# Mutating a nanobody against aldoxime dehydratase

Target, aldoxime dehydratase from Pseudomonadota: MVRGHDNLTLIRSGQDWVEAGEEERALYFNEMLPPLQDGMDFLRDEGQALGCYSNRFVRNIDLDGNLLDIAYDIGHWRSLDKLERWAESHPTHLRIFTTFFRVIGGLSKLRLYHEVSVSDGSQQLFEYLNCHPQTGMLRDAVP

Starting binder, a 113-residue nanobody: QVQLQESGGGLVQAGGSLRLSCAASGNTRYIRYMGWYRQAPGKEREFVAAINRAGITAYADSVKGRFTISRDNAKNTVYLQMNSLKPEDTAVYYCASWPPQYWGQGTQVTVSS

In silico complex, binder last:
Amino acid sequence: MVRGHDNLTLIRSGQDWVEAGEEERALYFNEMLPPLQDGMDFLRDEGQALGCYSNRFVRNIDLDGNLLDIAYDIGHWRSLDKLERWAESHPTHLRIFTTFFRVIGGLSKLRLYHEVSVSDGSQQLFEYLNCHPQTGMLRDAVP
Amino acid sequence: QVQLQESGGGLVQAGGSLRLSCAASGNTRYIRYMGWYRQAPGKEREFVAAINRAGITAYADSVKGRFTISRDNAKNTVYLQMNSLKPEDTAVYYCASWPPQYWGQGTQVTVSS
């Protein structure tokens, strides 16, 4: 069990292409997704040095296991400031930023959203079972 | 709501320069990005340049080295300095901001040969 800390930040960033036509789907899959995936993989694998405790990029499925046209990233960060520093200047996010501006004029049915939450340590409790000591928030655990 | 007002368009000879301005007003607190797009007659609107709050910029390949985007945070204004203009740069130039997405009404830039 790991108690949290003040200013822990959760971000959820999603894409929903349920109502998108073929041209808009092509923009998402061929243009937006590659740099997005690269940035999310970077946060998953290397983001700990930047204050990203964990990052997972997922595709939604239905109860039968079929892929849905909905995906999102979910990540925990040491603080909002750390998240914002990555978003403002890090090369992996700048590539996402550049692509977003290039294609956004062609988007009408693709839905994009961001949800950012900052919480007090007293409202947090995390349980890690059989995990490496540097997994996620275990790195900064306070007894 | 955010309102975007472009200014600075006009007629210029090839090789010349223009500086576009876009002032944002209204509920501007949460604007993270501002930028410029252009649309030539009979063509699709295309990305020109963008800048974030930290001043980091992105450019379309066709304008790199000739155009410079900058911002004045105190005025909530972005500028597009356009140098070495070519007839191919003739278009209506639109300012945009995010999030959410807002567009200006556009300003005409015409580059004569």
């Amino acid at each position: 069990m790991v108690r949290g800390h003040d200013n822990l930040t959760l971000i959820r960033s999603g894409q929903d292409w349920v109502e998108a036509g073929e041209e808009e789907r092509a923009l998402y899959f061929n243009e937006m997704l590659p740099p997005l995936q690269d940035g999310m993989d970077f946060l998953r694998d290397e983001g700990q040095a930047l204050g990203c405790y964990s990052n997972r990029f997922v595709r939604n499925i239905d109860l039968d296991g079929n892929l849905l046209d909905i995906a999102y990233d979910i990540g925990h960060w040491r603080s909002l400031d750390k998240l914002e520093r990555w978003a403002e200047s890090h090369p992996t996010h700048l590539r996402i930023f550049t692509t977003f501006f290039r294609v956004i004029g062609g988007l009408s049915k693709l839905r994009l959203y961001h949800e950012v939450s900052v919480s007090d340590g007293s409202q947090q409790l995390f349980e890690y079972l059989n995990c490496h000591p540097q997994t996620g928030m275990l790195r900064d655990a306070v007894p | 709501q955010v309102q975007l007002q472009e200014s600075g368009g006009g007629l210029v000879q090839a090789g010349g320069s223009l500086r576009l301005s876009c002032a944002a007003s209204g509920n501007t607190r949460y604007i993270r990005y501002m930028g410029w797009y252009r649309q030539a007659p009979g063509k699709e609107r295309e990305f020109v340049a963008a800048i974030n709050r930290a001043g980091i910029t992105a450019y379309a390949d066709s304008v790199k080295g000739r155009f410079t985007i900058s911002r004045d945070n105190a005025k909530n204004t972005v500028y597009l300095q356009m140098n070495s203009l070519k007839p191919e740069d003739t278009a209506v130039y639109y300012c945009a901001s995010w999030p959410p997405q807002y567009w200006g009404q556009g300003t005409q830039v015409t580059v004569s040969s």

The target site combines helical residues, mostly between Glu84 and Gly105, with strand residues such as Ile11, Gln15 and Leu112 to Val116. Numbering is sequential along each chain and follows no antibody scheme. Every structure and binding outcome here is computed, not measured.

Each variant is built on the best design so far and compared with it. At first this is the starting binder, which the modelling cannot place reliably on the target.

## Ile51Val

When introduced into this binder, Ile51Val has essentially no effect on predicted binding. This CDR2 side chain loses one carbon but stays branched and hydrophobic. The binder's placement remains uncertain, and Ile51 is retained.

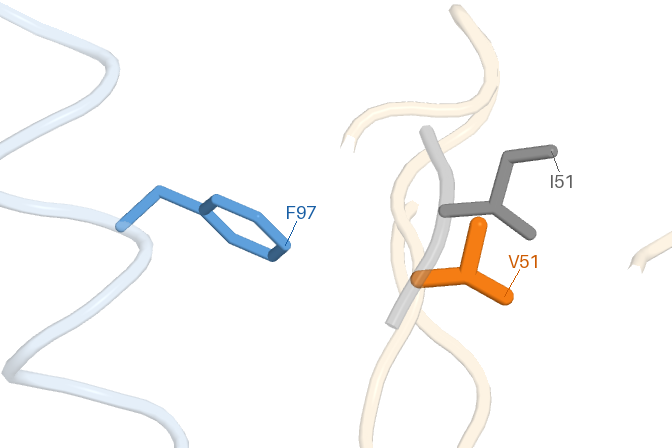
Ile51Val near target Phe97, with the old side chain in gray, the new one in orange and target residues in blue. Each close-up shows one of several predicted models, with close polar atoms joined by dashes; the description keeps to bonds found in a majority of the models.

## Tyr33Lys

Predicted engagement of the target wanes in the Tyr33Lys variant. An aromatic ring in CDR1 gives way to a flexible, positively charged chain. Neither version docks reliably, so contacts cannot explain the loss. Tyr33 stays.

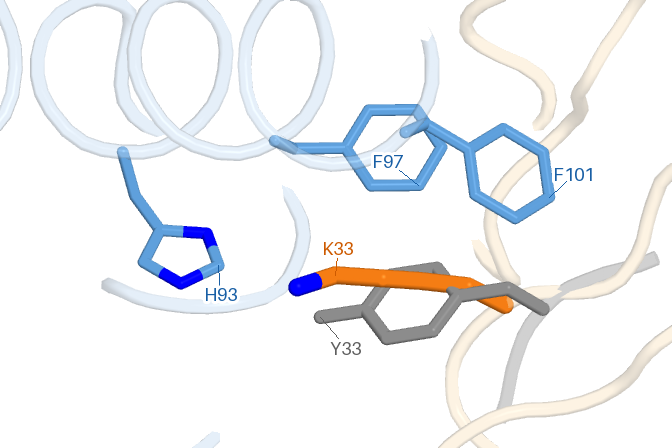
Tyr33Lys with target His93, Phe97 and Phe101.

## Gln101Tyr

For Gln101Tyr, the computed consequence for complex formation is a loss. A polar amide in CDR3 becomes a bulkier ring, but there is still no dependable model of the complex to show why this hurts. The mutation is dropped.

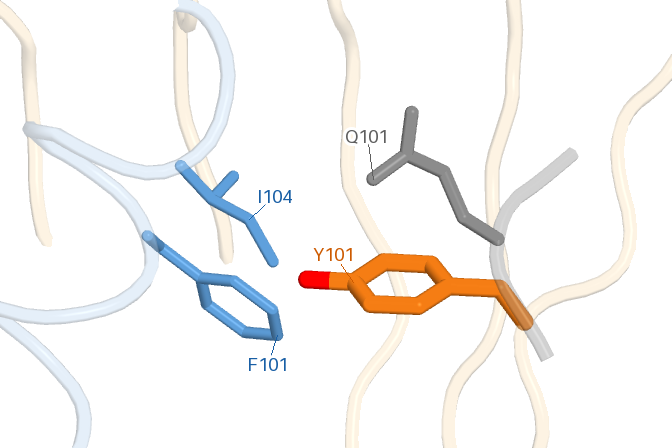
Gln101Tyr with target Phe101 and Ile104.

## Ala58Leu

Given Ala58Leu, predicted binding stays about level. The extra hydrophobic bulk in CDR2 does not settle the binder onto the target, and the starting sequence remains the best design so far.

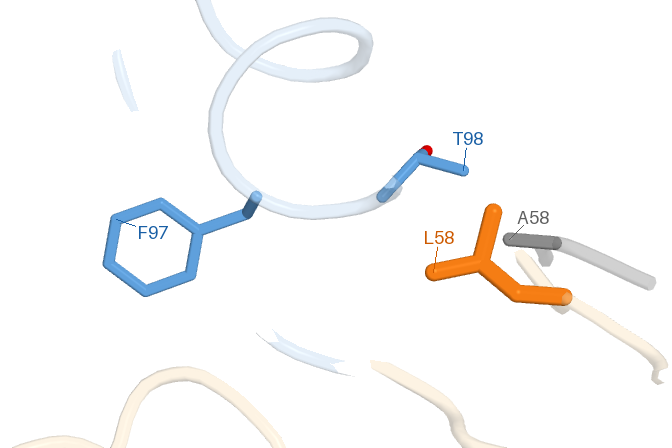
Ala58Leu with target Phe97 and Thr98.

## Tyr33Ile

Introducing Tyr33Ile impairs predicted binding, and the placement is again unresolved. Both lysine and isoleucine fall short at this CDR1 position, which suggests that tyrosine offers more than hydrophobicity, perhaps its flat ring or its hydroxyl. Tyr33 is kept.

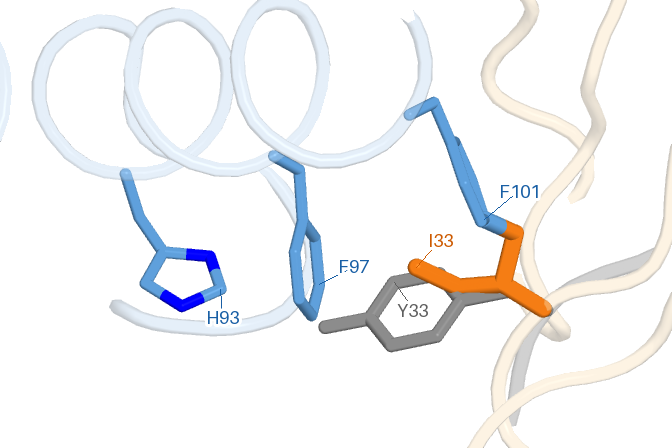
Tyr33Ile with target His93, Phe97 and Phe101.

## Ala58Asp

Modelled engagement strengthens in the Ala58Asp variant, and the binder now takes up a well-defined position. Its Asp58 rests against target Thr98 and forms a salt bridge with target Arg102. Leucine made no difference here, so the likely benefit is the negative charge, which pairs with the arginine and may help orient the binder. This variant becomes the best design so far.

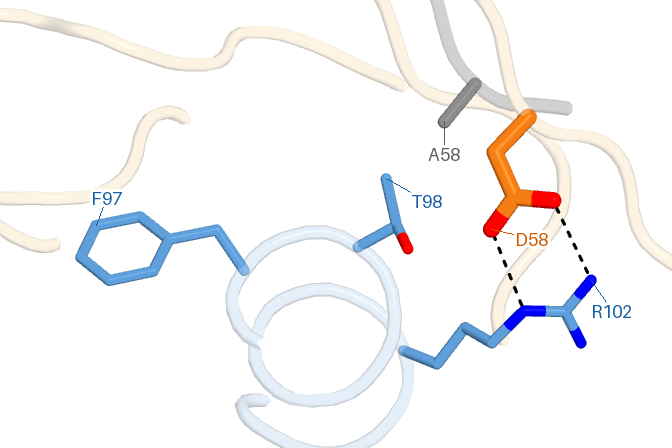
Ala58Asp with target Phe97, Thr98 and Arg102.

## Asp58Gly, Ser97Pro and Trp98Arg

Together, Asp58Gly, Ser97Pro and Trp98Arg bring a large loss in predicted complex formation, and the binder can no longer be placed reliably. Glycine removes the CDR2 salt bridge to target Arg102. In CDR3, proline constrains the backbone where serine only grazed target Phe101 and Ile104. Arginine puts a charge where tryptophan lay against the target's hydrophobic Phe97, Phe100, Phe101, Ile104 and Leu112. Any of these could contribute, and none is kept.

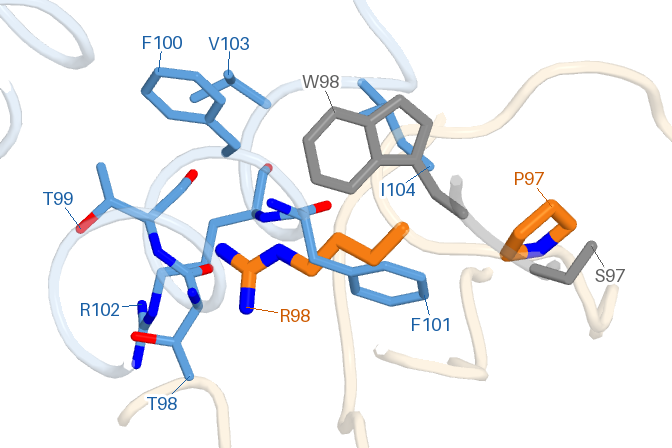
Trp98Arg and Ser97Pro, with the variant laid onto the earlier design's pose, beside target residues Thr98 to Ile104.

## Pro99Trp

With Pro99Trp, predicted binding drops. The CDR3 proline sat against target Phe97, whereas tryptophan reaches target Ile11, Ala87 and His114 and hydrogen bonds to the histidine. Binder Arg32 gains a salt bridge to target Glu84 but leaves target Phe97. Binder Tyr33 loses target Thr98, and binder Tyr37 loses its hydrogen bond to the target's Arg102 backbone.

A second large ring beside binder Trp98 may shift the interface at a cost that outweighs the new contacts. Pro99 stays.

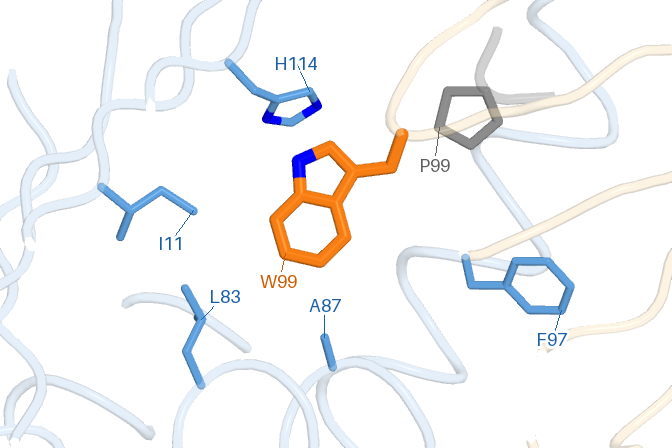
Pro99Trp with target Ile11, Ala87, Phe97 and His114.

## Trp98Gly

When introduced into this binder, Trp98Gly improves predicted binding. The CDR3 tryptophan covered target Phe97, Phe100, Phe101, Ile104 and Leu112, while glycine makes no lasting contact.

Other binder residues adjust. Tyr33 trades target Thr98 for packing and a hydrogen bond with target His93, and Ala50 meets target Phe97. Arg32 leaves that phenylalanine, and Tyr37 loses a hydrogen bond to the target's Val103 backbone. Removing the ring, or freeing the loop's backbone, may let the binder seat better, so a residue with many contacts is not necessarily helping. Gly98 is carried forward.

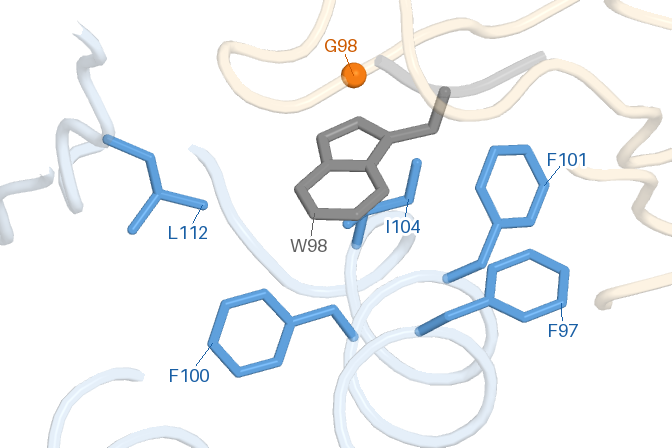
Trp98Gly with target Phe97, Phe100, Phe101, Ile104 and Leu112.

## Arg29Phe

Predicted engagement intensifies in the Arg29Phe variant. The CDR1 arginine only brushed target Leu80, but phenylalanine lies against the target's strand residues His114 and Val116. A flat, nonpolar ring plausibly covers this surface better than a charged chain.

Binder Pro100 and Gln101 also gain contact with target Leu112 and Leu107, respectively, while binder Tyr37 loses a hydrogen bond to the target's Ile104 backbone. Phe29 joins the best design so far.

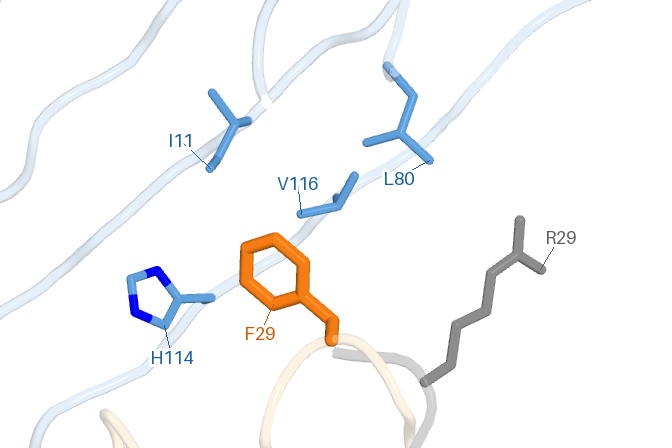
Arg29Phe with target Ile11, Leu80, His114 and Val116.

## Tyr30Leu, Gly98Phe and Pro99Phe

The computed consequence of combining Tyr30Leu, Gly98Phe and Pro99Phe is a large loss of binding. In CDR1, leucine gives up tyrosine's faint contact with target His114. In CDR3, Phe98 presses against target Phe100, Phe101, Ile104 and Leu112, where glycine only skimmed the two rings. Binder Pro99 had come to lie on target Phe100, Leu112 and His114, and its replacement keeps only His114.

Binder Phe29 also loses both its strand contacts, and binder Arg53 leaves target Glu88. Renewed crowding at position 98 would fit the earlier gain from glycine, but this variant cannot single out a cause. All three mutations are discarded.

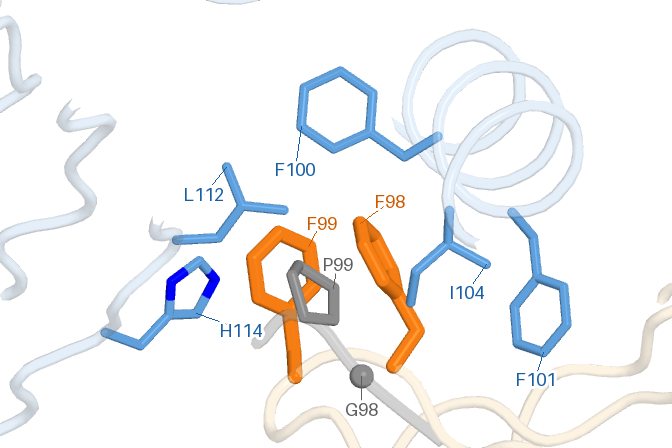
Pro99Phe and Gly98Phe with target Phe100, Phe101, Ile104, Leu112 and His114.

## Tyr30Ile, Pro99Trp and Gln101Val

Given Tyr30Ile, Pro99Trp and Gln101Val, predicted binding rises. Binder Ile30 has no steady partner, where tyrosine grazed target His114. Binder Trp99 keeps proline's contacts with target Phe100, Leu112 and His114, adds Gln15, Met32 and Tyr113, and hydrogen bonds to the Tyr113 backbone. Binder Val101 exchanges glutamine's contact with target Leu107 for the nonpolar Phe100 and Ile104. Binder Tyr37 regains its hydrogen bond to the target's Ile104 backbone, while binder Arg53 leaves target Glu88.

Pro99Trp was unfavorable next to Trp98, so Gly98 may now give the ring room to settle differently. Other residues have changed too, however, and no single mutation can take the credit. All three are carried forward.

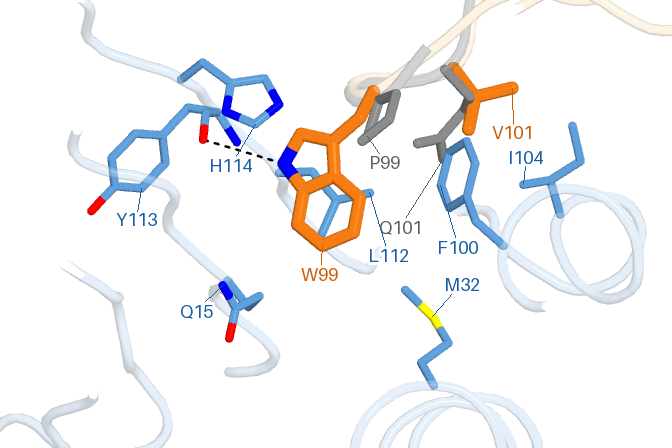
Pro99Trp and Gln101Val with target Gln15, Met32, Phe100, Ile104, Leu112, Tyr113 and His114.

## Phe29Arg, Trp99Pro and Val101Gln

Introduced together, Phe29Arg, Trp99Pro and Val101Gln impair predicted binding. Each restores a starting residue. Binder Arg29 lets go of target His114 and Val116, and binder Pro99 retains only target Phe100, Leu112 and His114. Binder Gln101 hydrogen bonds to the target's Leu110 backbone in place of valine's nonpolar contacts. Binder Arg32 also loses its salt bridges to target Glu84 and Glu88.

The new hydrogen bond apparently cannot offset these combined losses, and the reversions are not kept.

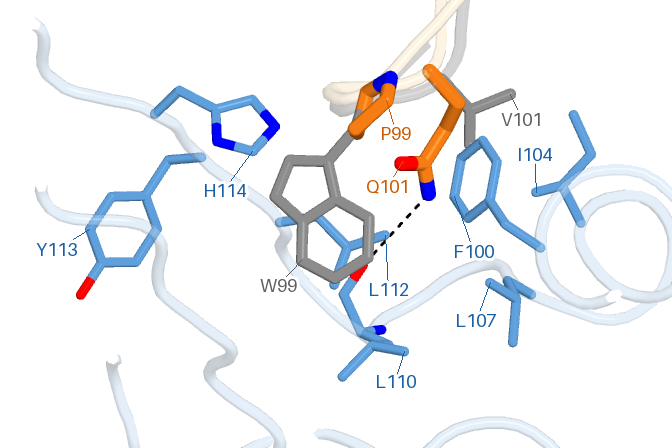
Trp99Pro and Val101Gln with target Phe100, Ile104, Leu107, Leu110 and Leu112 to His114.

## Gly35Ser

Modelled engagement falls sharply in the Gly35Ser variant, which has no reliable placement on the target. Binder Gly35, at the end of CDR1, lies just within reach of target Phe101. Even a small polar side chain may take up room that this ring needs, although a disturbance within the nanobody is also possible. Gly35 stays.

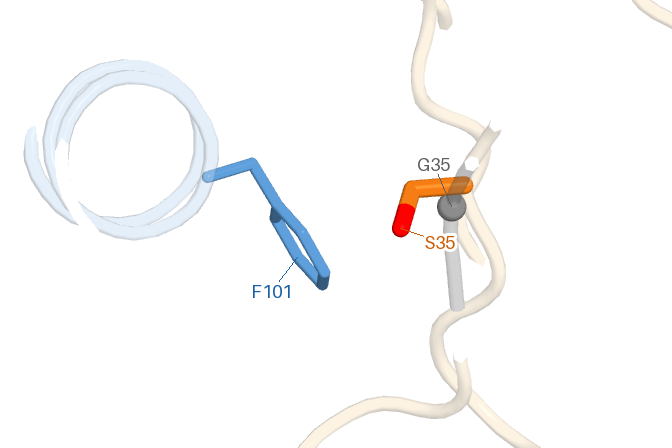
Gly35Ser with target Phe101.

## Phe29Gln

For Phe29Gln, the predicted effect on complex formation is a loss. Glutamine makes no stable contact where the CDR1 ring covered target His114 and Val116. Binder Trp99 also loses target Met32, although binder Tyr33 gains a hydrogen bond to target His93 and contact with target Phe100.

Neutral glutamine and charged arginine both do worse than phenylalanine, suggesting that the ring's packing matters beyond the mere absence of charge. Phe29 is retained.

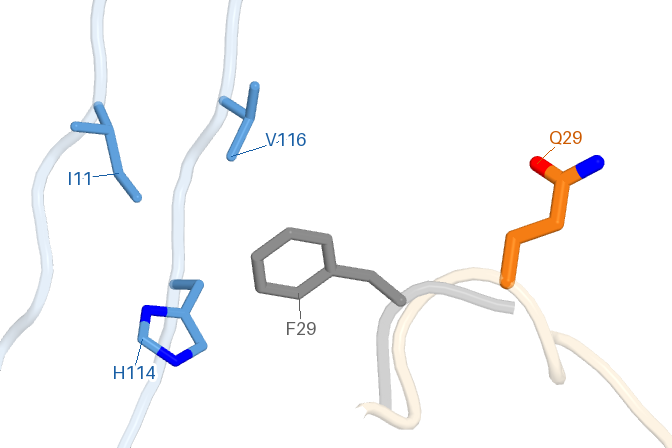
Phe29Gln with target Ile11, His114 and Val116.

## Pro100Ile

With Pro100Ile, predicted binding drops steeply. Both residues make only glancing contact with target Leu112, so direct contacts explain little. Elsewhere, binder Tyr37 loses its hydrogen bonds to the backbone of target Arg102, Ile104 and Gly105, and binder Lys64 comes close to the like-charged target Arg102. Proline's rigid ring may hold CDR3 in a shape that seats the rest of the nanobody. Pro100 stays.

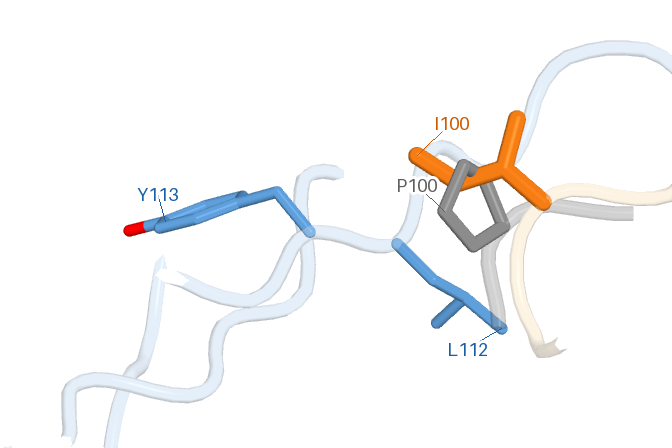
Pro100Ile with target Leu112 and Tyr113.

## The resulting design

The best design overall carries Arg29Phe, Tyr30Ile, Ala58Asp, Trp98Gly, Pro99Trp and Gln101Val. It is predicted to bind far better than the starting nanobody, with a confidently modelled interface.

Final sequence: QVQLQESGGGLVQAGGSLRLSCAASGNTFIIRYMGWYRQAPGKEREFVAAINRAGITDYADSVKGRFTISRDNAKNTVYLQMNSLKPEDTAVYYCASGWPVYWGQGTQVTVSS

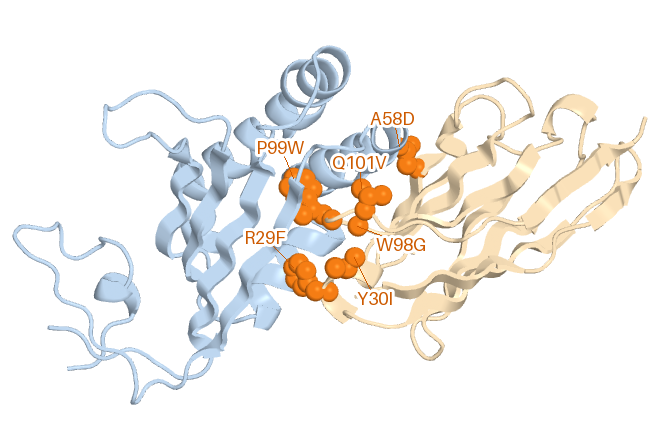
The whole final complex, with the target in pale blue, the binder in pale orange and side chains that differ from the start as orange spheres.

## What this target wants from a binder

The predictions favor nonpolar coverage of the target's helical face. Binder Tyr33, Phe47 and Ala50 surround target Phe101, with Tyr33 also reaching target His93 and Phe97, while binder Val101 and Trp103 meet target Ile104. Framework Tyr37 and Arg45 add hydrogen bonds to the target backbone at Gly105 and, for Tyr37, the residues before it. Of these positions, only 33 and 101 were varied.

On the strands, the models favor aromatic rings: binder Phe29 over target His114 and Val116, and binder Trp99 along target Leu112 to His114, though Trp99 is supported only in combination with other mutations. Complementary charges flank this packing, with binder Asp58 facing target Arg102 and binder Arg32 facing target Glu84 and Glu88.

Shape appears to matter as much as contact, since the predictions favor glycine at binder positions 35 and 98 and proline at 100, despite how little these touch the target. They argue against bulk at 98, arginine or glutamine at 29, and giving up the tyrosine at 33.